The surface this binder covers on tRNA(Ile)-lysidine synthase from Erythrobacteraceae combines helices and loops rich in nonpolar side chains with stretches of backbone available for hydrogen bonding. The binder, an 84-residue miniprotein, meets it with helices and an extended tail. Every structure here, and every gain, loss or lack of change, is a computed estimate rather than a measurement.

Target sequence: MSGGPDSMALLGLAAASFDGAVEVATVDHGLRKEAAEECALVERVCAERSIPCTTLRITVAEGNRQDRARAARYAALGRWAGQRGLAAIATAHHADDQVETLLMRLNRGSGLAGLAGIRARAEIEGCPVPVLRPLLGFTKGELQTVVGCLSLPVVQDPSNRDDRYDRVRIRQQIAGVDWIDRKAFARSAAHLSEAEQTLESLAEELWNAAAVESGQKVEIRVPSQPDLAARLIARAVRTVGGTVSTGEAQAFLKTMGTRGNIGGVLIERHSDRYVCTPEPPRRGG

Starting binder: MLTREELKERFLKDAKKDGYDGKRDELEKVFDRFLDLVDPDADDEDILQAGWLAPYFNPIQVKLGNDDDDDDDSFEIYKSIVII

In silico complex, binder last:
């Protein structure tokens, strides 16, 4: 927990609603001086309420600090949850976060997977328990009312102030905008998430029925529907060791002839059958 | 200022109006636990609004999803986690 109002509301609701064990982990990334004070507040709130609380300290490696910090955080939480025998990790993401995410992704031209937004339940690599976001249907205002009713202390300037500039700008521009129905945005993301899950499940079934892997070669018959074809080809590229998004695969399939290269993979088309192999070095002559 | 029993009666009336179908004892139990945590000076309408969220908070019933676009949305890095 960051000790902000969202996390404190999550704590209060879990304490009231859940009959099972509730334990708190607060993560100190070591990125900001204020992180230790934020963790100490969370520890005090938990101690006053007899809720087990653990402070997890992590070190973020060099490189893309945000990606590495996220991976390190979920790995630490997953190990902690496993050691404690806990069934899941819950985070305090809510409907207003979903609005910000959807607007950012719309401005980038994201497809279905991106517009499905923040998932209510996710399996994250390196984390052996599911990650749950049980507050996605609740607005920030509703969570603030919970914090107020329970007189929970909150951290001023919580660590989520390290959000990207684009997200901070959107949050400021939509603050107090009453014609945006934040719960409706969250419901739309949930509907799109269900559709995305359905298409991924269908692609998985088609893959299991039709893909033939031999050595570094994948052969697969794909359906005529462009989205399903793109999902299967992207999977084939990744299986051969390449890298491609579904959107890139869809654009590629639209323009390729009988052969082409994408993501380090050579793809040969024979009607609806595709043969995917690692890209050979090109020879000039 | 409503009494505890008046708050519970109003909560259950609102739940029935909203179409929540039939686990009155469980709803009342959850709302009672919420009331045990409430600041005695809290406003009655705030208590009803906030307490209304508690029965719908059920992380175990959340449907499985994939979190496949998070490399562009790094704000999640610093949100703390409650483990259930």
């Amino acid at each position: 927990m960051s000790g902000g109002p969202d996390s404190m509301a999550l704590l209060g609701l879990a304490a009231a609603s859940f009959d099972g064990a509730v334990e708190v982990a607060t993560v100190d990334h070591g990125l900001r001086k204020e992180a230790a004070e934020e963790c100490a507040l969370v520890e005090r709130v938990c101690a006053e309420r007899s809720i087990p609380c653990t402070t997890l300290r992590i070190t973020v490696a060099e490189g893309n600090r945000q990606d590495r910090a996220r991976a390190a955080r979920y790995a630490a939480l997953g190990r902690w949850a496993g050691q404690r025998g806990l069934a899941a990790i819950a985070t305090a993401h809510h409907a207003d976060d979903q609005v910000e995410t959807l607007l950012m992704r719309l401005n980038r031209g994201s497809g279905l997977a991106g517009l499905a937004g923040i998932r209510a339940r996710a399996e994250i690599e390196g984390c052996p328990v599911p990650v749950l976001r049980p507050l996605l249907g609740f607005t920030k205002g509703e969570l603030q009312t919970v914090v107020g009713c329970l007189s929970l202390p909150v951290v001023q300037d919580p660590s989520n102030r390290d959000d990207r500039y684009d997200r901070v700008r959107i949050r400021q521009q939509i603050a107090g905008v009453d014609w945006i129905d934040r719960k409706a945005f969250a419901r739309s993301a949930a509907h799109l998430s269900e559709a995305e899950q359905t298409l991924e499940s269908l692609a998985e079934e088609l893959w299991n029925a039709a893909a033939v892997e031999s050595g570094q070669k994948v052969e697969i018959r794909v359906p005529s529907q462009p989205d399903l074809a793109a999902r299967l080809i992207a999977r084939a590229v990744r299986t051969v060791g390449g890298t491609v998004s579904t959107g890139e695969a869809q654009a590629f399939l639209k323009t390729m002839g009988t052969r082409g290269n994408i993501g380090g993979v050579l793809i040969e088309r024979h009607s609806d059958r595709y043969v995917c192999t690692p890209e050979p070095p090109r020879r000039g002559g | 200022m409503l009494t505890r029993e008046e708050l519970k009666e109003r909560f259950l009336k609102d739940a029935k109006k909203d179409g929540y179908d039939g686990k009155r004892d469980e709803l009342e139990k959850v709302f009672d636990r919420f009331l045990d945590l409430v600041d005695p000076d809290a406003d009655d309408e705030d208590i009803l609004q906030a307490g209304w969220l508690a029965p719908y908070f059920n992380p175990i019933q959340v449907k499985l999803g994939n979190d496949d676009d998070d490399d562009d949305d790094s704000f999640e890095i610093y949100k703390s986690i409650v483990i259930i």

Each candidate mutates the binder, building on the best design so far, and is compared with that design.

## Candidate 1: positions 75 and 81

The binder takes leucine in place of Phe75, a loop residue touching target His93 and Ile118, and valine in place of Ile81, a strand residue against target Ala90.

The pair is predicted to be neutral and is not kept. The binder shifts: Leu75 has no lasting contact, while Val81 meets target Phe18 and pairs with the backbone of Glu23. The phenylalanine's contacts may be dispensable, or offset by these new ones.

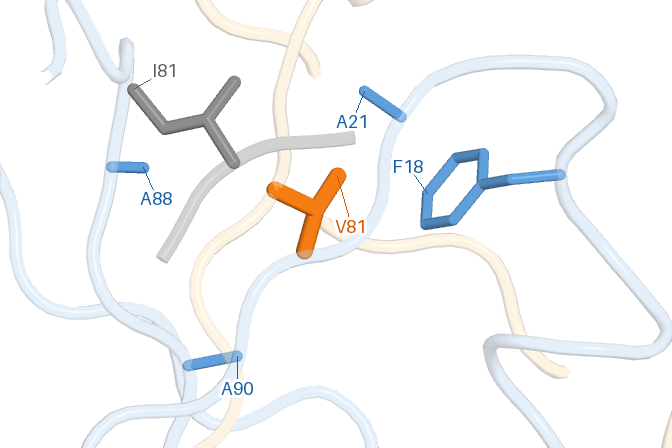
Valine (orange) in place of Ile81 (gray), with target Phe18 and Ala90 (blue). Each close-up shows one of several predicted models, with close polar atoms joined by dashes; the text follows the consensus of the predictions, so the two can differ.

## Candidate 2: positions 39 and 82

Glutamate in place of Asp39 alters a loop that hydrogen-bonds to target Cys149 and Ser151. Lysine in place of Val82 alters a strand residue paired with the backbone of target Ala90.

This candidate ranks worse. The binder moves, the hydrogen bonds to target Ser151 and Ala90 disappear, and Lys82 only grazes target Phe18. Disrupted strand pairing is a plausible cause, though either mutation could contribute.

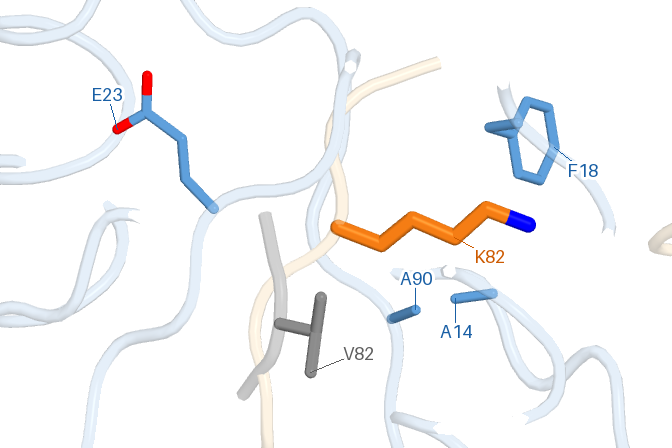
Lysine in place of Val82, with target Phe18, Glu23 and Ala90.

## Candidate 3: positions 67 and 82

Next come asparagine in place of Asp67, a loop residue that brushes target Arg119, and glycine in place of Val82, the backbone partner of target Ala90.

By the model, this design is more likely to bind, and both mutations carry forward. Asn67 has no stable partner, but in a shifted pose Gly82 hydrogen-bonds to target Ala88 as well as Ala90. Fuller backbone pairing may explain the gain.

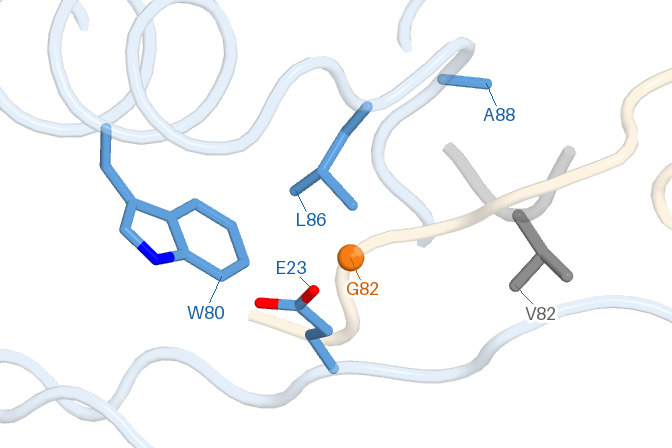
Glycine in place of Val82, with target Trp80, Leu86 and Ala88.

## Candidate 4: positions 33 and 82

Tyrosine in place of Arg33 removes a helix side chain that hydrogen-bonds to the target backbone around Ala16 and forms a salt bridge with Asp19. Valine returns in place of Gly82, which pairs with target Ala88 and Ala90.

These mutations are expected to hurt. Tyr33 hydrogen-bonds to target Asp19 but cannot complement its charge. The pose changes, and Val82 gains target Trp80 while losing the Ala88 pairing. Either loss could matter.

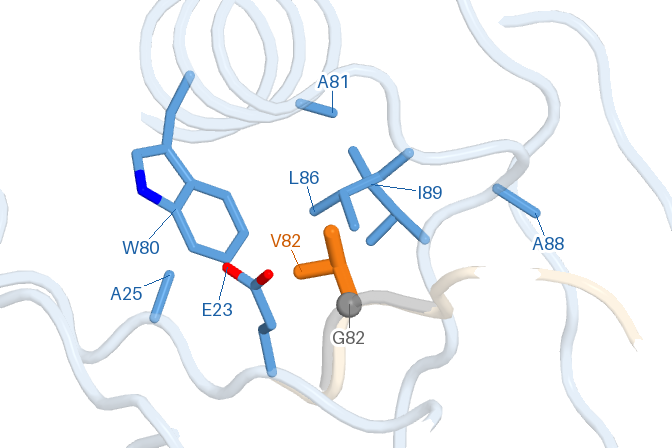
Valine in place of Gly82, with target Trp80, Leu86 and Ile89.

## Candidate 5: positions 80 and 83

Phenylalanine goes in place of Ser80, a loop residue hydrogen-bonded to target Ala87, and in place of Ile83, a strand residue against target Leu10, Leu11 and Val22.

The prediction is deleterious. Backbone pairing survives, but the serine hydroxyl's bond is gone, and Phe83 trades target Leu11 for Ala14 and Ala90. Aromatic rings may be too bulky along this stretch.

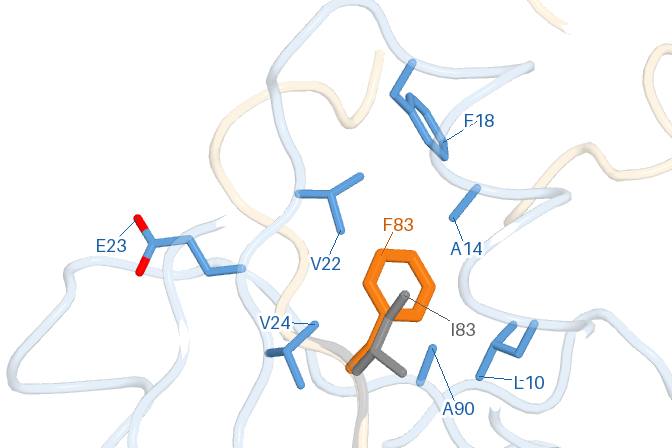
Phenylalanine in place of Ile83, with target Leu10, Ala14 and Val22.

## Candidate 6: positions 61 and 83

Methionine in place of Gln61 changes a helix position with no persistent target contact. Leucine in place of Ile83 reshapes the side chain facing target Leu10, Leu11 and Val22.

The candidate ranks better and becomes the best design so far. Met61 reaches target Phe18, Leu132 and Pro134, while Leu83 adds target Ala14 and Val24. Both plausibly help by shielding more nonpolar surface from water.

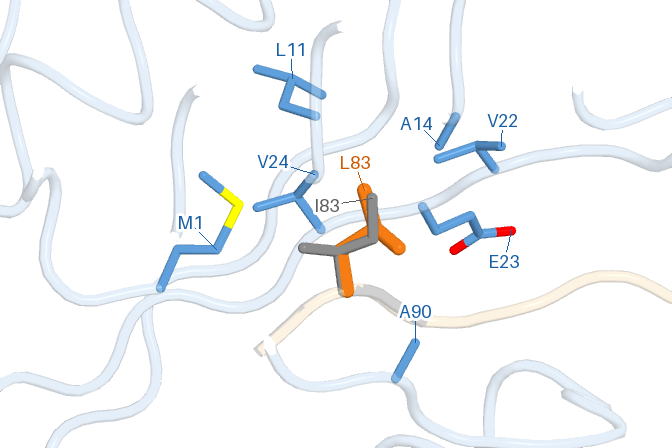
Leucine in place of Ile83, with target Leu11, Ala14 and Val24.

## Candidate 7: positions 61 and 64

One helix receives threonine in place of Met61 and phenylalanine in place of Leu64. Both old residues lie against target Leu132 and Pro134.

Binding becomes less likely, by the model. Neither new residue stays in contact with the target. Threonine is probably too short to reach this patch, and a rigid ring may not fit where leucine does.

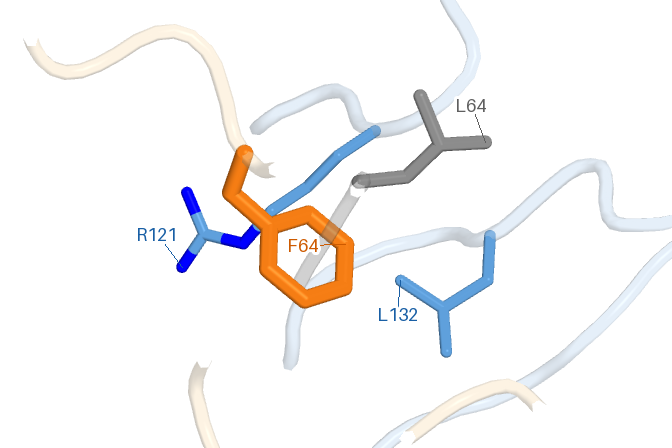
Phenylalanine in place of Leu64, with target Arg121 and Leu132.

## Candidate 8: positions 34, 37 and 79

Glutamine in place of Phe34 and valine in place of Leu37 alter a helix face covering target Ala15, Ala16 and Leu150. Glutamine also goes in place of Lys79, a loop residue beside target Ala87.

The combination ranks far worse. Gln34 scarcely reaches target Ala16, Val37 turns to target Leu150, and Gln79 pairs with the backbone of target Ala21. Thinner hydrophobic cover from the helix is a likely cause, although no mutation is isolated.

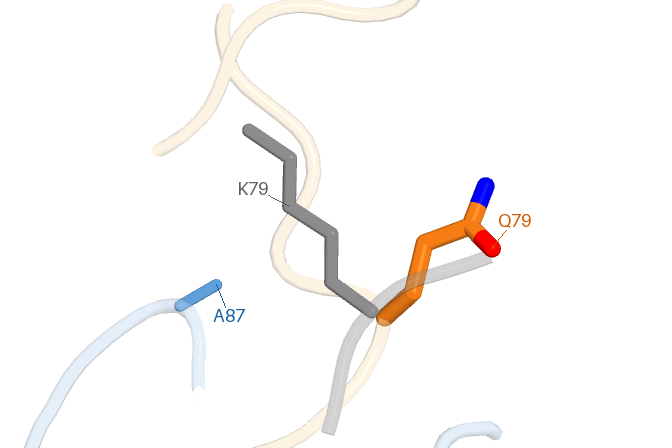
Glutamine in place of Lys79, with target Ala87.

## Candidate 9: positions 76 and 79

The loop takes aspartate in place of Glu76, which has no regular partner, and glutamate in place of Lys79, which rests on target Ala87.

Together they are predicted to be deleterious. The binder repositions, and both new side chains only skim the target. Reversing the charge at 79 may unsettle an already acidic loop.

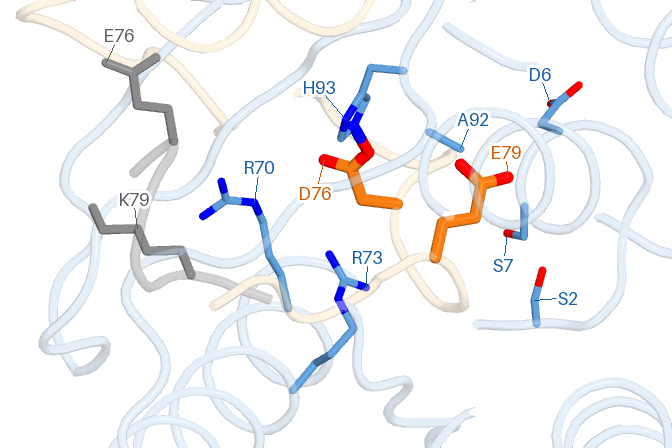
Glutamate in place of Lys79 and aspartate in place of Glu76, with target Ser7 and Arg73.

## Candidate 10: positions 30, 58 and 77

The helices take isoleucine in place of Val30, against target Ser17, and alanine in place of Asn58, hydrogen-bonded to target Asp19. The loop takes leucine in place of Ile77, which makes no lasting contact.

This set is expected to help, and all three are kept. Ile30 still touches target Ser17, Ala58 gives up the hydrogen bonds, and binder Leu77 settles on target Phe18 and Ala21. New nonpolar packing may outweigh polar bonds that must compete with water.

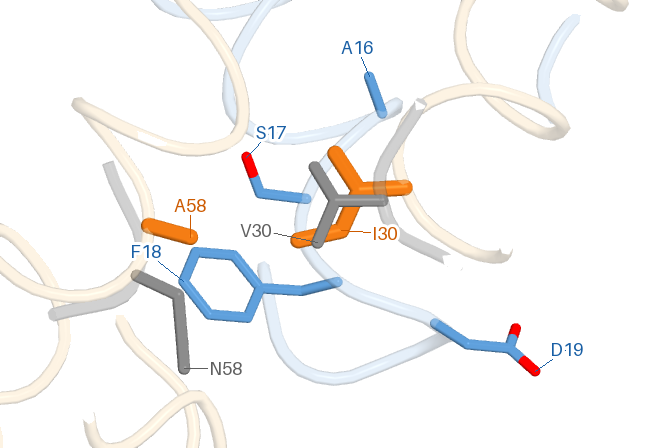
Alanine in place of Asn58 and isoleucine in place of Val30, with target Ser17 and Asp19.

## Candidate 11: positions 57 and 84

Leucine in place of Phe57 removes a helix ring nestled among target residues including Leu10, Leu13, Leu135 and Phe138. Valine in place of Ile84 shortens the terminal residue, which touches target Ile89 and Thr91.

The design ranks worse. Val84 keeps the old contacts, whereas Leu57 gains target Phe18 but loses Leu10, Leu135 and Phe138. This suggests that leucine underfills the pocket.

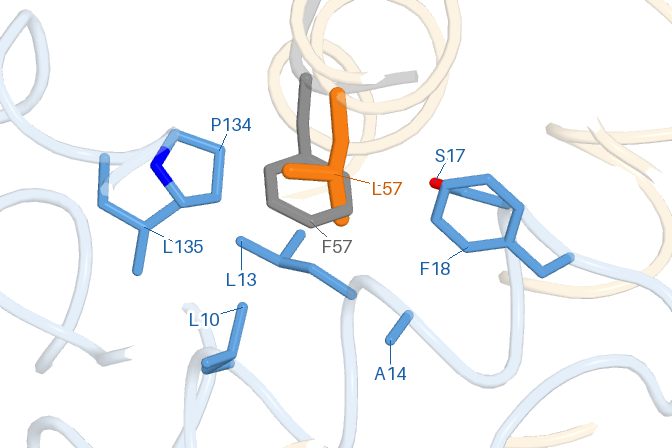
Leucine in place of Phe57, with target Leu10, Leu13 and Leu135.

## Candidate 12: positions 80 and 81

Here lysine stands in place of Ser80, paired with target Ala87, and valine in place of Ile81, against target Ala88 and Leu132.

The ranking hardly moves, and neither is adopted. Backbone pairing holds, and Val81 retains the nonpolar contacts. Lys80 forms a salt bridge with target Glu23 but also approaches target Arg84, so attraction and repulsion may cancel.

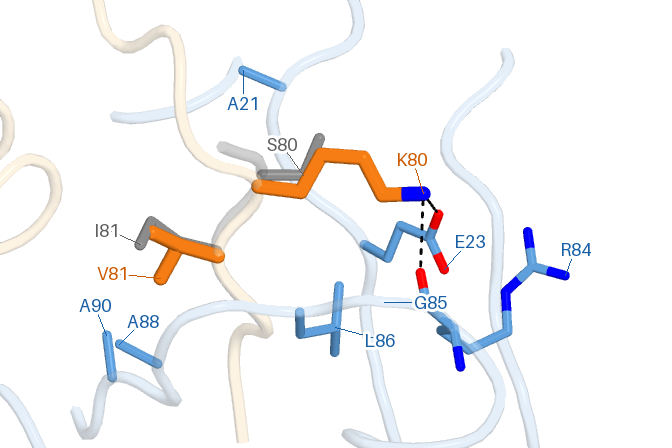
Valine in place of Ile81 and lysine in place of Ser80, with target Glu23, Arg84 and Ala88.

## Candidate 13: positions 82 and 83

Starting residues return: valine in place of Gly82, paired with target Ala88 and Ala90, and isoleucine in place of Leu83, among target Leu10, Leu11, Ala14 and Val24.

The predicted effect is neutral, so the best design so far stands. Ile83 touches less of the target, while Val82 keeps its pairing and adds target Trp80 and Ile89. The changes may offset each other, and glycine is evidently not required for the pairing.

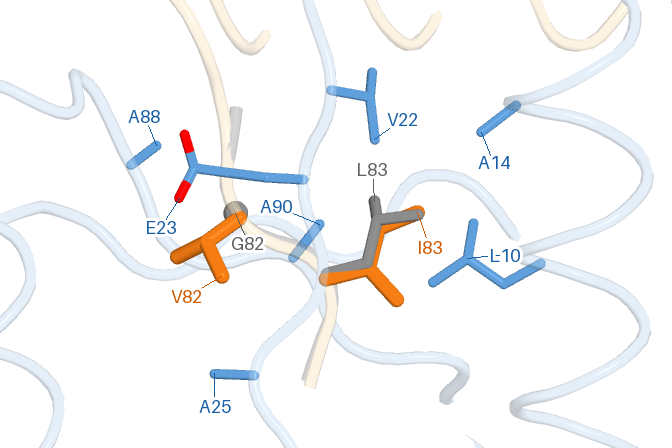
Isoleucine in place of Leu83 and valine in place of Gly82, with target Leu10, Val22 and Ala88.

## Candidate 14: positions 50 and 60

Isoleucine in place of Ala50 enlarges a helix residue facing target Thr145, Val146 and Cys149. Valine in place of Ile60 trims one touching target Pro134.

By the model, this candidate is far less likely to bind. Val60 keeps its contact, but Ile50 exchanges target Cys149 for Glu142, and binder Phe57 loses target Phe138. The larger, branched side chain may wedge the helices apart.

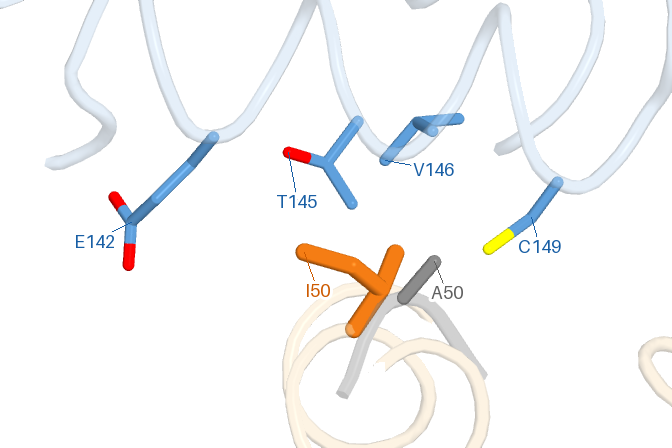
Isoleucine in place of Ala50, with target Glu142, Thr145, Val146 and Cys149.

## Candidate 15: positions 34, 75 and 80

The mutations are methionine in place of Phe34, on target Ala16 and Leu150; isoleucine in place of Phe75, grazing target Phe18; and valine in place of Ser80, beside target Ala21 and Ala87.

They are expected to hurt. The old contacts at these positions persist, and Val80 adds target Val22 and Leu86, so the contacts offer no clear explanation.

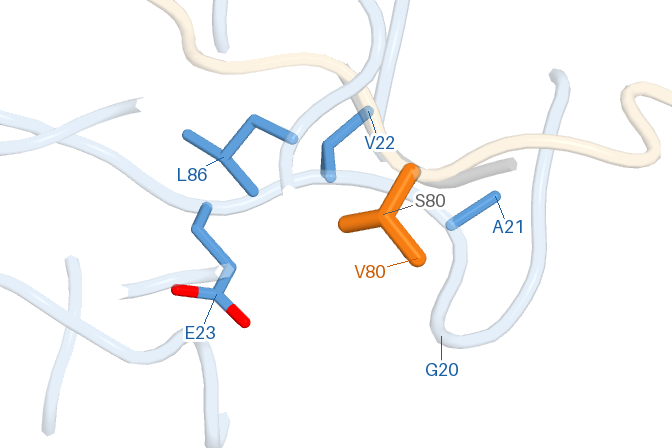
Valine in place of Ser80, with target Ala21, Val22 and Leu86.

## Candidate 16: positions 67 and 82

Glutamine goes in place of Asn67, which now touches target Arg121, and tyrosine in place of Gly82, the strand partner of target Ala88 and Ala90.

The pair is predicted to be strongly deleterious. Both new residues make only glancing contact, and backbone pairing fails at binder positions 80 and 82. The tyrosine ring probably pushes the strand out of position.

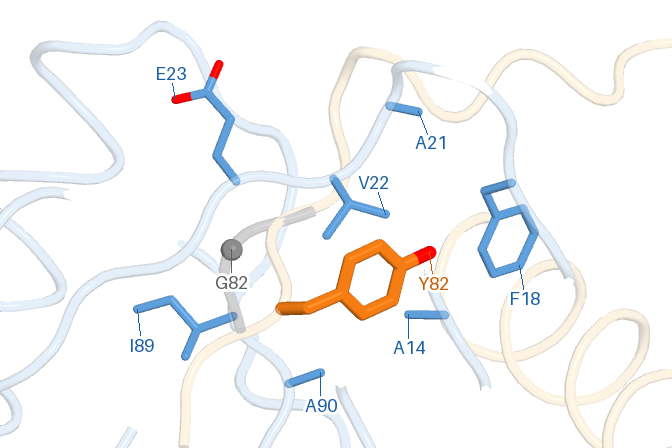
Tyrosine in place of Gly82, with target Glu23 and Ala90.

## What the predictions favor

Candidate 10 is the best design overall and ranks far better than the start. It carries Ile30, Ala58, Met61, Asn67, Leu77, Gly82 and Leu83.

Final binder: MLTREELKERFLKDAKKDGYDGKRDELEKIFDRFLDLVDPDADDEDILQAGWLAPYFAPIMVKLGNNDDDDDDSFELYKSIGLI

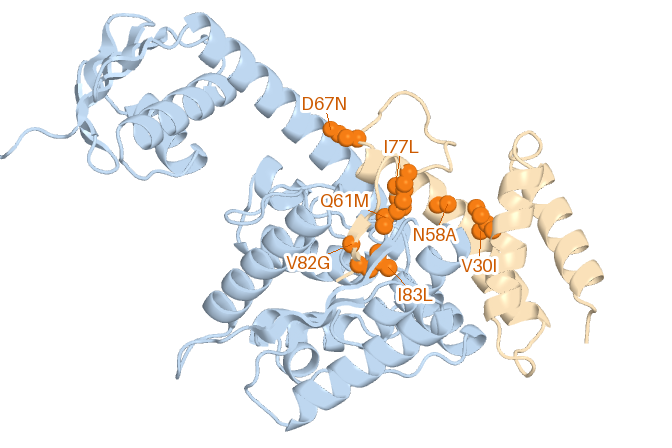
The final complex, with the target pale blue, the binder pale orange and the mutated side chains as orange spheres.

Because mutations arrive in groups, preferences at single positions remain inferences. On the binder's helices, the predictions favor nonpolar side chains sized to their space: a small alanine at 50 against the target helix around Val146, an aromatic ring at 57 between target Leu10 and Phe138, and methionine at 61 and leucine at 64 over target Pro134. Binder Phe34 and Leu37 cover target Ala16, while Arg33 and Asp39 supply hydrogen bonds nearby.

In the tail, they favor a strand paired with the target backbone at Ala21 to Ala25 and Ala87 to Ala90, with aliphatic residues at binder positions 81 and 83 and glycine, or in some settings valine, at 82. They argue against lysine or tyrosine at 82, added bulk at 50, aromatic rings at 80 and 83 together, an acidic residue at 79, and smaller or more polar side chains at 34, 57 and 61.